A nanobody against a NodB homology domain-containing protein from Rubrivirga

The starting design was a 113-residue nanobody modelled against helices and loops of its target, a Rubrivirga NodB homology domain-containing protein. All structures and binding outcomes here were computed, not measured.

Target sequence: MDTPVVRRGRWHLAAHFPPAPLPFQRFRDSLLPRALGPLVPGAIVRGPTHVEGRPCLYVTVDDGPDAEGSPRWLDVLARHDARAVFFLSAGRAKDHPDLVRQFAEAGHRVGSHGDDHVSGWRSPRAVRASFERAERVLESLVRAPVRDVRPPYGRVTPGLVRWAREGRRRIVLWDLMPGDFLPSRSPSALADEIVRLVRPGSILALHDGPPARRAVAALDLALPRLAAAGWTVPLLPAP

Starting nanobody: QVQLQESGGGLVQAGGSLRLSCAASGNFDIIFIMGWYRQAPGKEREFVAAINTDGRTGYADSVKGRFTISRDNAKNTVYLQMNSLKPEDTAVYYCASIFAGYWGQGTQVTVSS

Here is the predicted structure of the unmutated complex.
């Protein structure tokens, strides 16, 4: 969530979130208000609402690649003929170049989740340097521009906004982030929440790594229900 | 790190007004969007209002026209002016650095009929 962002949700691998009092890390809003998108220039919190008259859900996955989780993500998306944007950390991408190429070869898009230890909330210069390093790594692996960026923890700073504008990058946030990183959330509960909260154009944020087994299982349950309700799950259009 | 401290809550009669304040301390480079959420007993927390460093604002439909968010960057403080209060506005109000994930501890607002 976004904690305040009410998603009260929020955040999400616990070690990656800023120190708020621990109780507030458990109160996340899964659904982010769309009124927030215009407040971040160059960012989106949703994609186009419909394609050929059908409502759209856009799947995005943070924190990969991961040796255990990424193959599960590739499998569930292939089984449902769905595509996603994977926001990869450069540190993990360097350790798993084969997985990065597999995401691209399967028709997914790679976005940047920055360096593996971003402390951008400490310095605008550090934020910029982190994302520039990550961009170089990820572009070399996919042999294409990487123009979608998502800051770890959703931490949008003025420095990140300026950096994104300078290089025509798009900051991709979300409007729906169920708590797949919370061990107490079962796959069926997550799936129910996704189906209940999704809105046309929703950008769904889920996670690779330790949460992947639950997140993949949740998506596996949710996607047929959405398909029965007329939804499509296309790749988020390129910026 | 950023710490957020709310103040200004209290008991008020319906139709009345309150002004909430949220003082932010710490590294302000990551405080791009500040805002307010609220949570009534037994309900999910909901968005109220947000403001960015340039003064652009966004509001929940339920509060438009009654609440005004503002920001004093020199004092690192965000305000929520709440007018025409209704019993439905009764909640704990939380200040937040929305995308950065920092939250205050909350301040109670109680609107009596």
């Amino acid at each position: 969530m976004d904690t305040p962002v009410v998603r009260r949700g929020r955040w999400h691998l616990a070690a990656h979130f800023p120190p708020a009092p621990l109780p507030f890390q458990r109160f996340r809003d899964s659904l982010l208000p769309r009124a927030l998108g215009p407040l971040v220039p160059g960012a989106i919190v949703r994609g186009p609402t419909h394609v050929e008259g059908r409502p759209c859900l856009y799947v995005t996955v943070d924190d990969g690649p991961d040796a255990e989780g990424s193959p599960r993500w590739l499998d569930v998306l292939a089984r449902h003929d769905a595509r996603a944007v994977f926001f990869l950390s450069a540190g993990r991408a360097k350790d798993h170049p084969d997985l990065v190429r597999q995401f691209a070869e399967a028709g997914h898009r790679v976005g940047s989740h920055g360096d593996d230890h971003v402390s951008g909330w400490r310095s605008p210069r550090a934020v910029r340097a982190s994302f520039e390093r990550a961009e170089r790594v990820l572009e070399s692996l996919v042999r294409a521009p990487v123009r979608d960026v998502r800051p770890p923890y959703g931490r949008v700073t003025p420095g990140l906004v300026r950096w994104a504008r300078e290089g025509r990058r798009r900051i991709v946030l979300w409007d729906l982030m169920p708590g797949d990183f919370l061990p107490s959330r079962s796959p069926s509960a997550l799936a129910d929440e996704i189906v209940r909260l999704v809105r046309p154009g929703s950008i769904l944020a889920l996670h690779d790594g330790p949460p992947a087994r639950r997140a993949v299982a949740a998506l596996d349950l949710a996607l047929p229900r959405l398909a029965a309700a007329g939804w499509t799950v296309p790749l988020l259009p390129a910026p | 790190q950023v710490q957020l401290q709310e103040s200004g809550g209290g008991l008020v009669q319906a139709g009345g007004s309150l002004r909430l304040s949220c003082a932010a301390s710490g590294n302000f480079d990551i405080i791009f969007i500040m805002g307010w959420y609220r949570q009534a007993p037994g309900k999910e927390r909901e968005f109220v209002a947000a403001i960015n460093t340039d003064g652009r604002t966004g509001y929940a439909d339920s509060v438009k026209g009654r609440f005004t968010i503002s920001r004093d960057n020199a004092k690192n403080t965000v305000y929520l002016q709440m007018n025409s209060l209704k019993p439905e506005d009764t909640a704990v109000y939380y200040c937040a650095s929305i995308f950065a994930g920092y939250w205050g501890q909350g301040t109670q607002v109680t609107v009596s009929s």

Numbering runs sequentially along each chain, without an antibody scheme. In the binder's CDR1, Asp29 lay against target Pro124, Ile30 against target Thr157, and Phe32 and Ile33 against a largely nonpolar surface. In CDR2, Asn52 hydrogen-bonded to the backbone of target Leu39. In CDR3, Ile98 and Phe99 met target Leu36, as did Phe47 of the binder's framework. Each candidate was made from, and compared with, the best design so far, called the parent.

1. The grip of p.Asp29Glu + p.Ala96Pro + p.Phe99Leu + p.Tyr102Gln on the target was predicted to be far looser than the parent's. In CDR3, Phe99 had packed against target Leu32, Leu36 and Leu173, and Tyr102 against target Pro18. No reliable pose emerged. Removing both rings may have cost nonpolar packing, and proline may have distorted the loop's base.

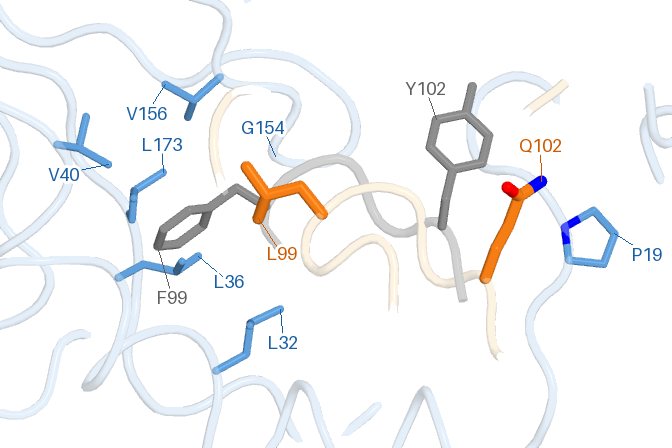
Binder mutations p.Phe99Leu + p.Tyr102Gln, with old side chains gray, new ones orange, and target residues including Leu32, Leu36 and Leu173 blue. In every panel, a dashed line is a polar contact in that particular model; some don't hold up in repeat predictions, and the text doesn't count them.

2. Against the parent, p.Ile51Leu + p.Arg56Gly was predicted to leave the nanobody a poorer binder. Both CDR2 positions still grazed target Leu39, but Gly56 lacked arginine's light contact with target Pro38. The pose shifted, and binder Tyr102 traded packing against target Pro18 for a hydrogen bond to target Arg155. These contacts did not clearly explain the loss.

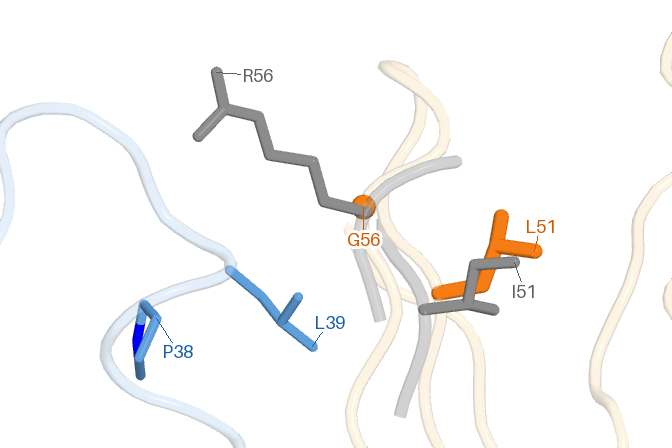
Mutations p.Ile51Leu + p.Arg56Gly beside target Pro38 and Leu39.

3. Candidate p.Asn27Trp + p.Ile33Phe + p.Asn52Trp + p.Tyr102Val lost heavily to the parent on predicted affinity. Binder Ile33 had rested on target Leu39 and Val40, near the hydrogen bond from binder Asn52. The candidate could not be placed confidently, but large rings at both positions may have crowded this site while sacrificing the bond.

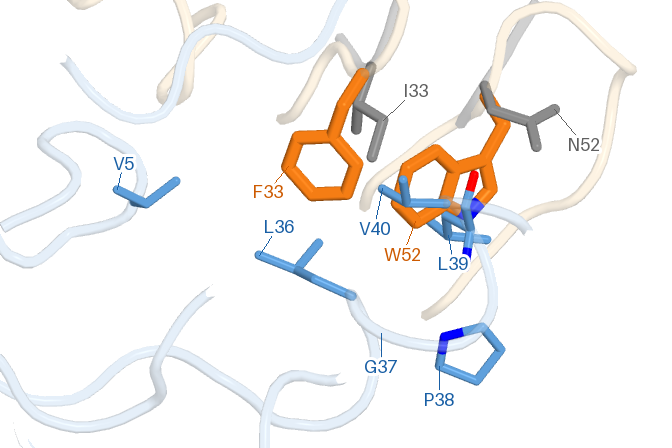
Mutations p.Ile33Phe + p.Asn52Trp overlaid on the parent's pose, near target Pro38, Leu39 and Val40.

4. When introduced into the parent, p.Asp29Tyr + p.Ile30Val + p.Gly101Leu + p.Tyr102Val severely impaired modelled binding. The two CDR1 residues had contacted target Pro124 and Thr157, while the CDR3 pair had lain by target Pro18. Leucine allows fewer backbone shapes than glycine and might have strained CDR3, although without a dependable pose the cause stayed open.

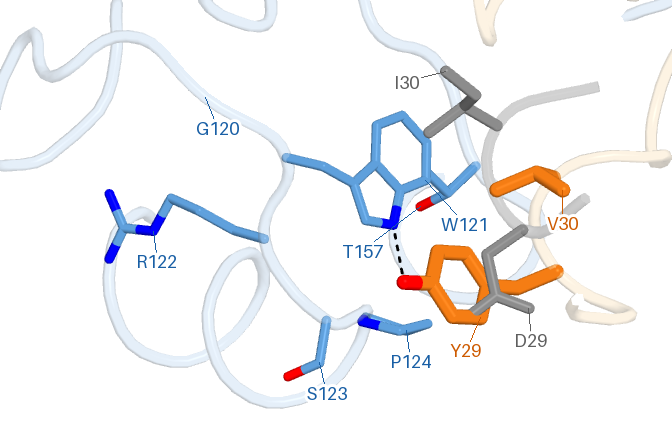
Mutations p.Asp29Tyr + p.Ile30Val with target Trp121, Pro124 and Thr157.

5. The computed grip of p.Asn27Ser + p.Ile33Pro + p.Gly58Asp + p.Gly101Arg was much looser than the parent's. Binder Gly58 had skimmed target Ala35 and Leu39, and binder Gly101 target Pro18. The new pose was uncertain. Charged groups may have suited these nonpolar neighbours poorly, and proline may have disturbed the packing that Ile33 had supplied in CDR1.

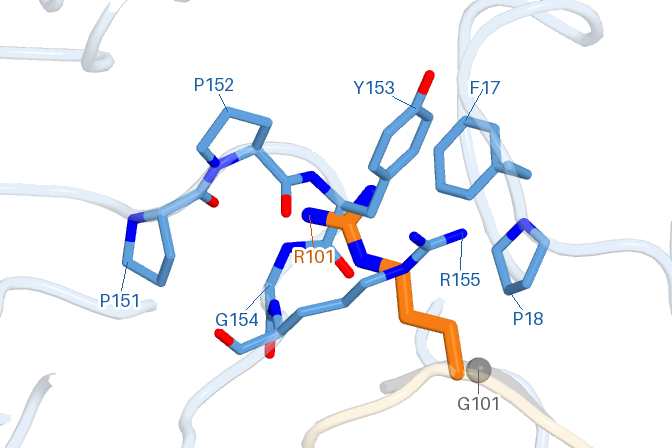
Mutation p.Gly101Arg overlaid on the parent's pose, near target Pro18, Tyr153 and Arg155.

6. Relative to the parent, p.Ile98Arg + p.Ala100Ser was predicted to make a poorer binder. In CDR3, Ile98 had leaned on target Leu36, whereas Ala100 had no steady partner. Putting a charge where two hydrophobic side chains had met was a plausible cause, but no trustworthy pose was available to support it.

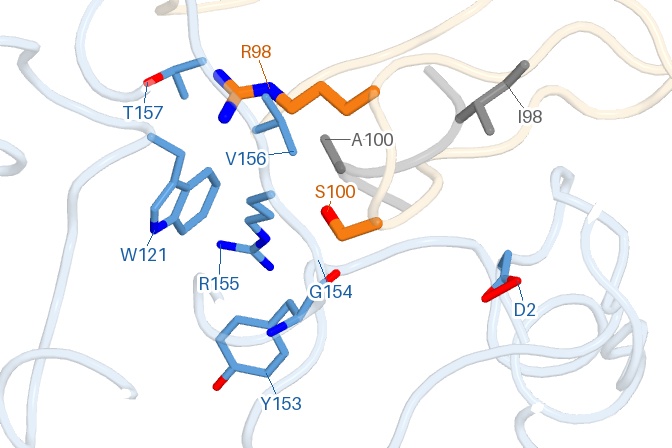
Mutations p.Ile98Arg + p.Ala100Ser overlaid on the parent's pose, near target Tyr153, Gly154 and Arg155.

7. Candidate p.Asn27Val + p.Asn52Ile lost to the parent on computed affinity by a wide margin. Binder Asn27 had only brushed target Trp121, but binder Asn52 had bonded to the backbone of target Leu39, which an isoleucine side chain cannot do. That made position 52 the likelier culprit, though the candidate's placement was unresolved.

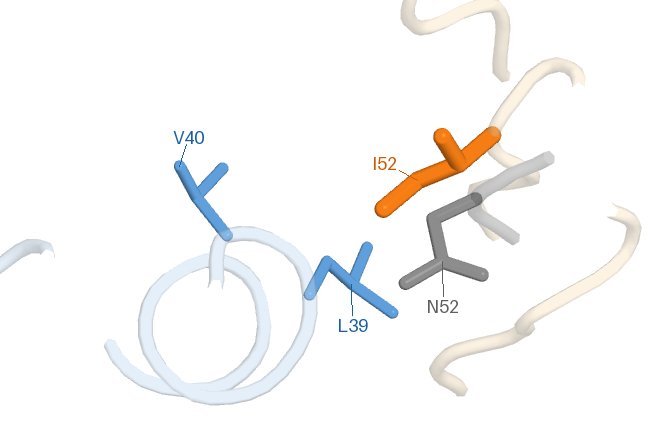
Mutation p.Asn52Ile beside target Leu39 and Val40.

8. Introducing p.Asn27Ser + p.Phe32Asn greatly impaired predicted binding. Binder Phe32 had bridged two stretches of the target, Val40 and Pro41 in one and Val156, Thr157, Pro158 and Val161 in the other. No convincing pose was found, and a small polar amide probably could not cover that surface. The starting design remained the parent.

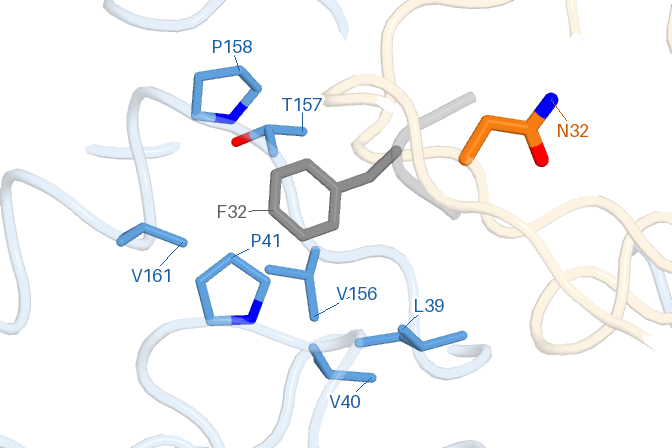
Mutation p.Phe32Asn among target Val40, Pro41, Val156, Pro158 and Val161.

9. The modelled grip of p.Asp29Glu + p.Ile30Leu was tighter than the parent's. In CDR1, Glu29 kept the contact with target Pro124, while Leu30 lost the one with target Thr157. As the pose shifted, binder Phe32 left target Val40 and binder Tyr102 left target Pro18. Glutamate carries the same charge as aspartate with more reach, but these contacts did not explain the gain. Both mutations were carried forward.

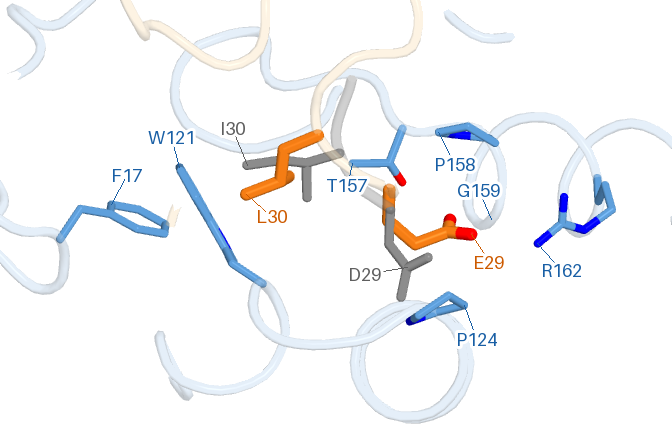
Mutations p.Asp29Glu + p.Ile30Leu with target Pro124, Thr157 and Gly159.

10. Against the new parent, p.Leu30Ile + p.Asn52Asp was predicted to leave a far poorer binder. The first mutation restored the original CDR1 residue. The second removed the amide that had bonded to the backbone of target Leu39. The pose was unreliable, but aspartate's carboxylate cannot donate a hydrogen bond to a backbone carbonyl, so similar size was probably not enough.

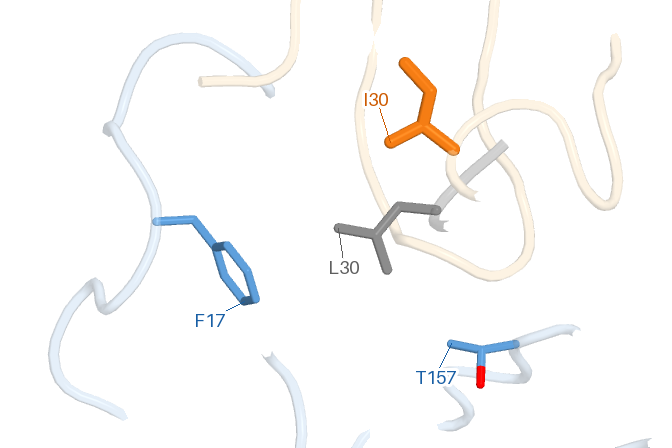
Mutation p.Leu30Ile overlaid on the parent's pose, near target Phe17 and Thr157.

11. Candidate p.Arg56Tyr + p.Gly58Asp lost badly to the parent on predicted affinity. Both CDR2 positions had lightly touched the helical target surface around Leu39. No firm pose resulted. As in candidate 5, aspartate may have been costly to bury beside target Ala35 and Leu39, although neither candidate isolated it.

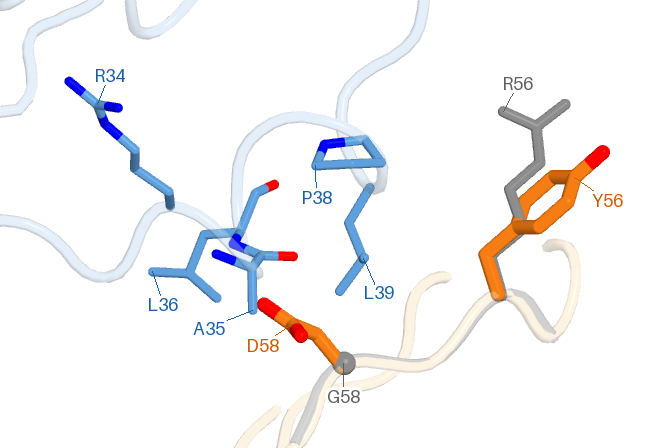
Mutations p.Arg56Tyr + p.Gly58Asp overlaid on the parent's pose, near target Ala35, Pro38 and Leu39.

12. When introduced into the parent, p.Phe32Tyr + p.Ile33Val + p.Arg56Lys + p.Gly58Ala improved computed binding. Binder Tyr32 kept the ring's contacts, added target Val40 and Pro41, and formed a backbone-to-backbone hydrogen bond with target Val156. At target Leu39, binder Val33 kept its packing, Lys56 remained marginal, and Ala58 packed where glycine had only grazed, suggesting that a methyl group suited this spot. In the shifted pose, binder Phe99 exchanged target Val156 for Val45, and binder Ala100 gained a backbone bond to target Gly154 and contact with Arg155. All four mutations were carried forward, with no way to credit one alone.

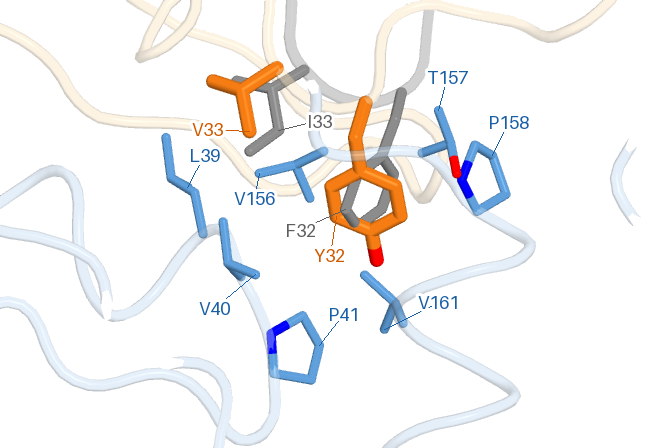
Mutations p.Phe32Tyr + p.Ile33Val among target Leu39, Val40, Pro41 and Val156.

13. The predicted grip of p.Glu29Asp + p.Ile31Gln + p.Tyr32Trp + p.Phe99Tyr was far looser than the parent's. In that parent, Glu29 hydrogen-bonded to target Thr157 and the backbone of target Gly159, and Ile31 lay against target Trp121. The candidate had no dependable pose. Aspartate may have fallen short, tryptophan may have been too bulky, or the Tyr99 hydroxyl may have lacked a partner among the target's leucines.

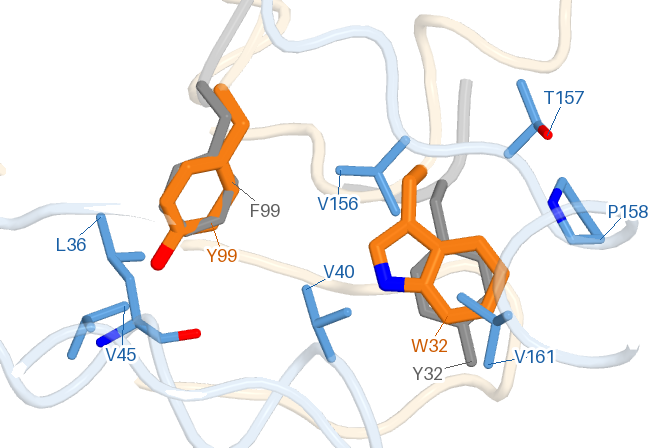
Mutations p.Tyr32Trp + p.Phe99Tyr overlaid on the parent's pose, near target Leu36, Val45, Val156 and Pro158.

14. Against the parent, p.Ile31Leu + p.Ala100Gly was predicted to leave binding about unchanged. Binder Leu31 lost contact with target Trp121. Binder Gly100 bonded through its backbone to target Arg155, replacing alanine's bonds to target Arg28 and Gly154. Binder Tyr32 lost its backbone bond and some packing, while binder Asn27, Leu30 and Lys56 gained contacts with target Trp121, Arg155 and Pro38, respectively. Gains and losses may have cancelled, and the parent was retained.

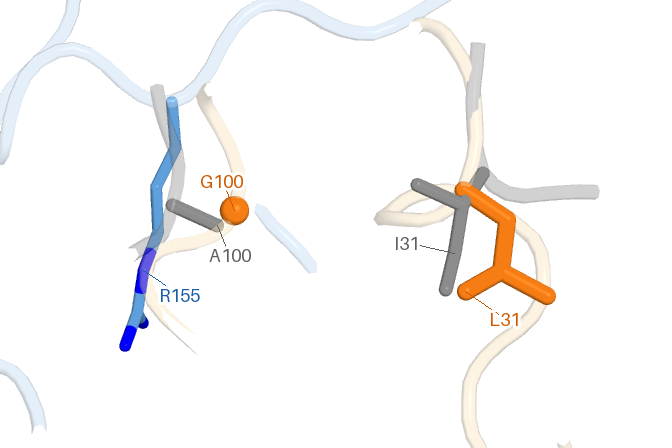
Mutations p.Ile31Leu + p.Ala100Gly near target Arg155, with the parent overlaid on the candidate's pose.

15. Candidate p.Phe28Lys + p.Tyr32Phe won against the parent on predicted affinity. Neither residue at CDR1 position 28 steadily touched the target. The restored Phe32 kept target Val156, Thr157, Pro158 and Val161, but lost target Val40, Pro41 and the backbone bond. The pose moved: binder Glu29 gained target Ser123, binder Phe99 returned from target Val45 to Val156, and binder Ala100 traded its Gly154 bond and Arg155 packing for a backbone bond to target Arg155. Lysine might suit a position facing solvent, but the contacts offered no clear explanation. Both mutations were kept.

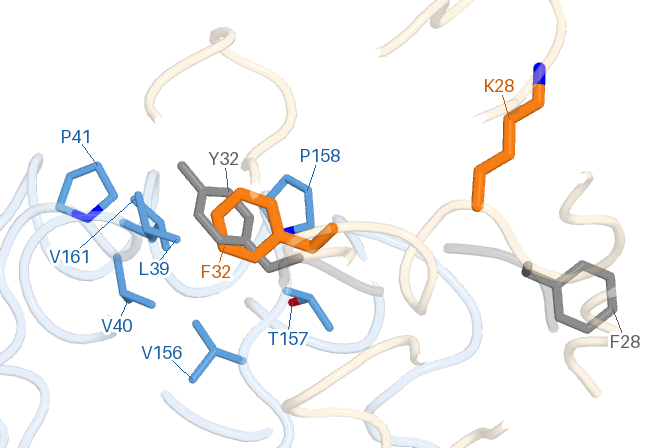
Mutations p.Phe28Lys + p.Tyr32Phe with target Val156, Thr157, Pro158 and Val161.

Candidate 15 was the best design overall, predicted to bind far better than the start. Its net changes were p.Phe28Lys + p.Asp29Glu + p.Ile30Leu + p.Ile33Val + p.Arg56Lys + p.Gly58Ala.

Final nanobody: QVQLQESGGGLVQAGGSLRLSCAASGNKELIFVMGWYRQAPGKEREFVAAINTDGKTAYADSVKGRFTISRDNAKNTVYLQMNSLKPEDTAVYYCASIFAGYWGQGTQVTVSS

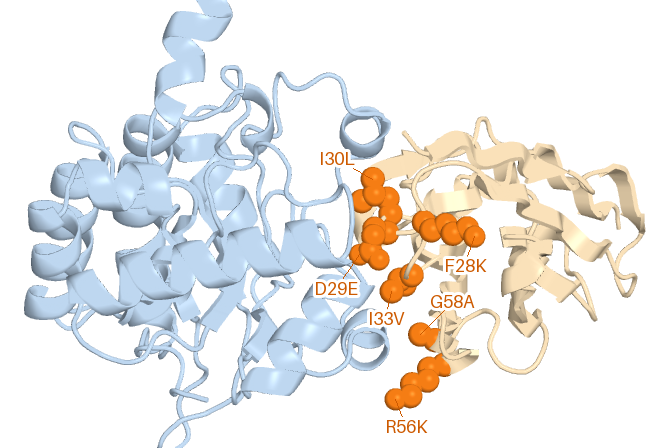
The whole final complex, with the target pale blue, the binder pale orange, and side chains that differ from the start as orange spheres.

In this confidently modelled interface, the predictions favored a hydrophobic centre built on two binder rings: Phe32 against target Val156, Thr157, Pro158 and Val161, and Phe99 against target Leu32, Leu36, Val40, Val156 and Leu173. Binder Phe47 and Ile98 also covered target Leu36, while compact Val33 and Ala58, along with Lys56, met target Leu39.

Around that centre, they favored polar groups of suitable reach. Binder Asn52 bonded to the backbone of target Leu39, and binder Glu29 to target Thr157 and the Gly159 backbone. Binder Asn27 bonded to the backbone of target Trp121, a residue also contacted by binder Leu30, and framework Arg45 formed a salt bridge with target Asp29.

The predictions disfavored candidates that replaced binder Asn52 or Phe99, or placed asparagine or tryptophan at 32, phenylalanine or proline at 33, aspartate at 58, or arginine at 98. Because every candidate combined mutations, these preferences remain inferences. Overall, the models favored keeping both rings and the Asn52 amide, with modest changes of size around them.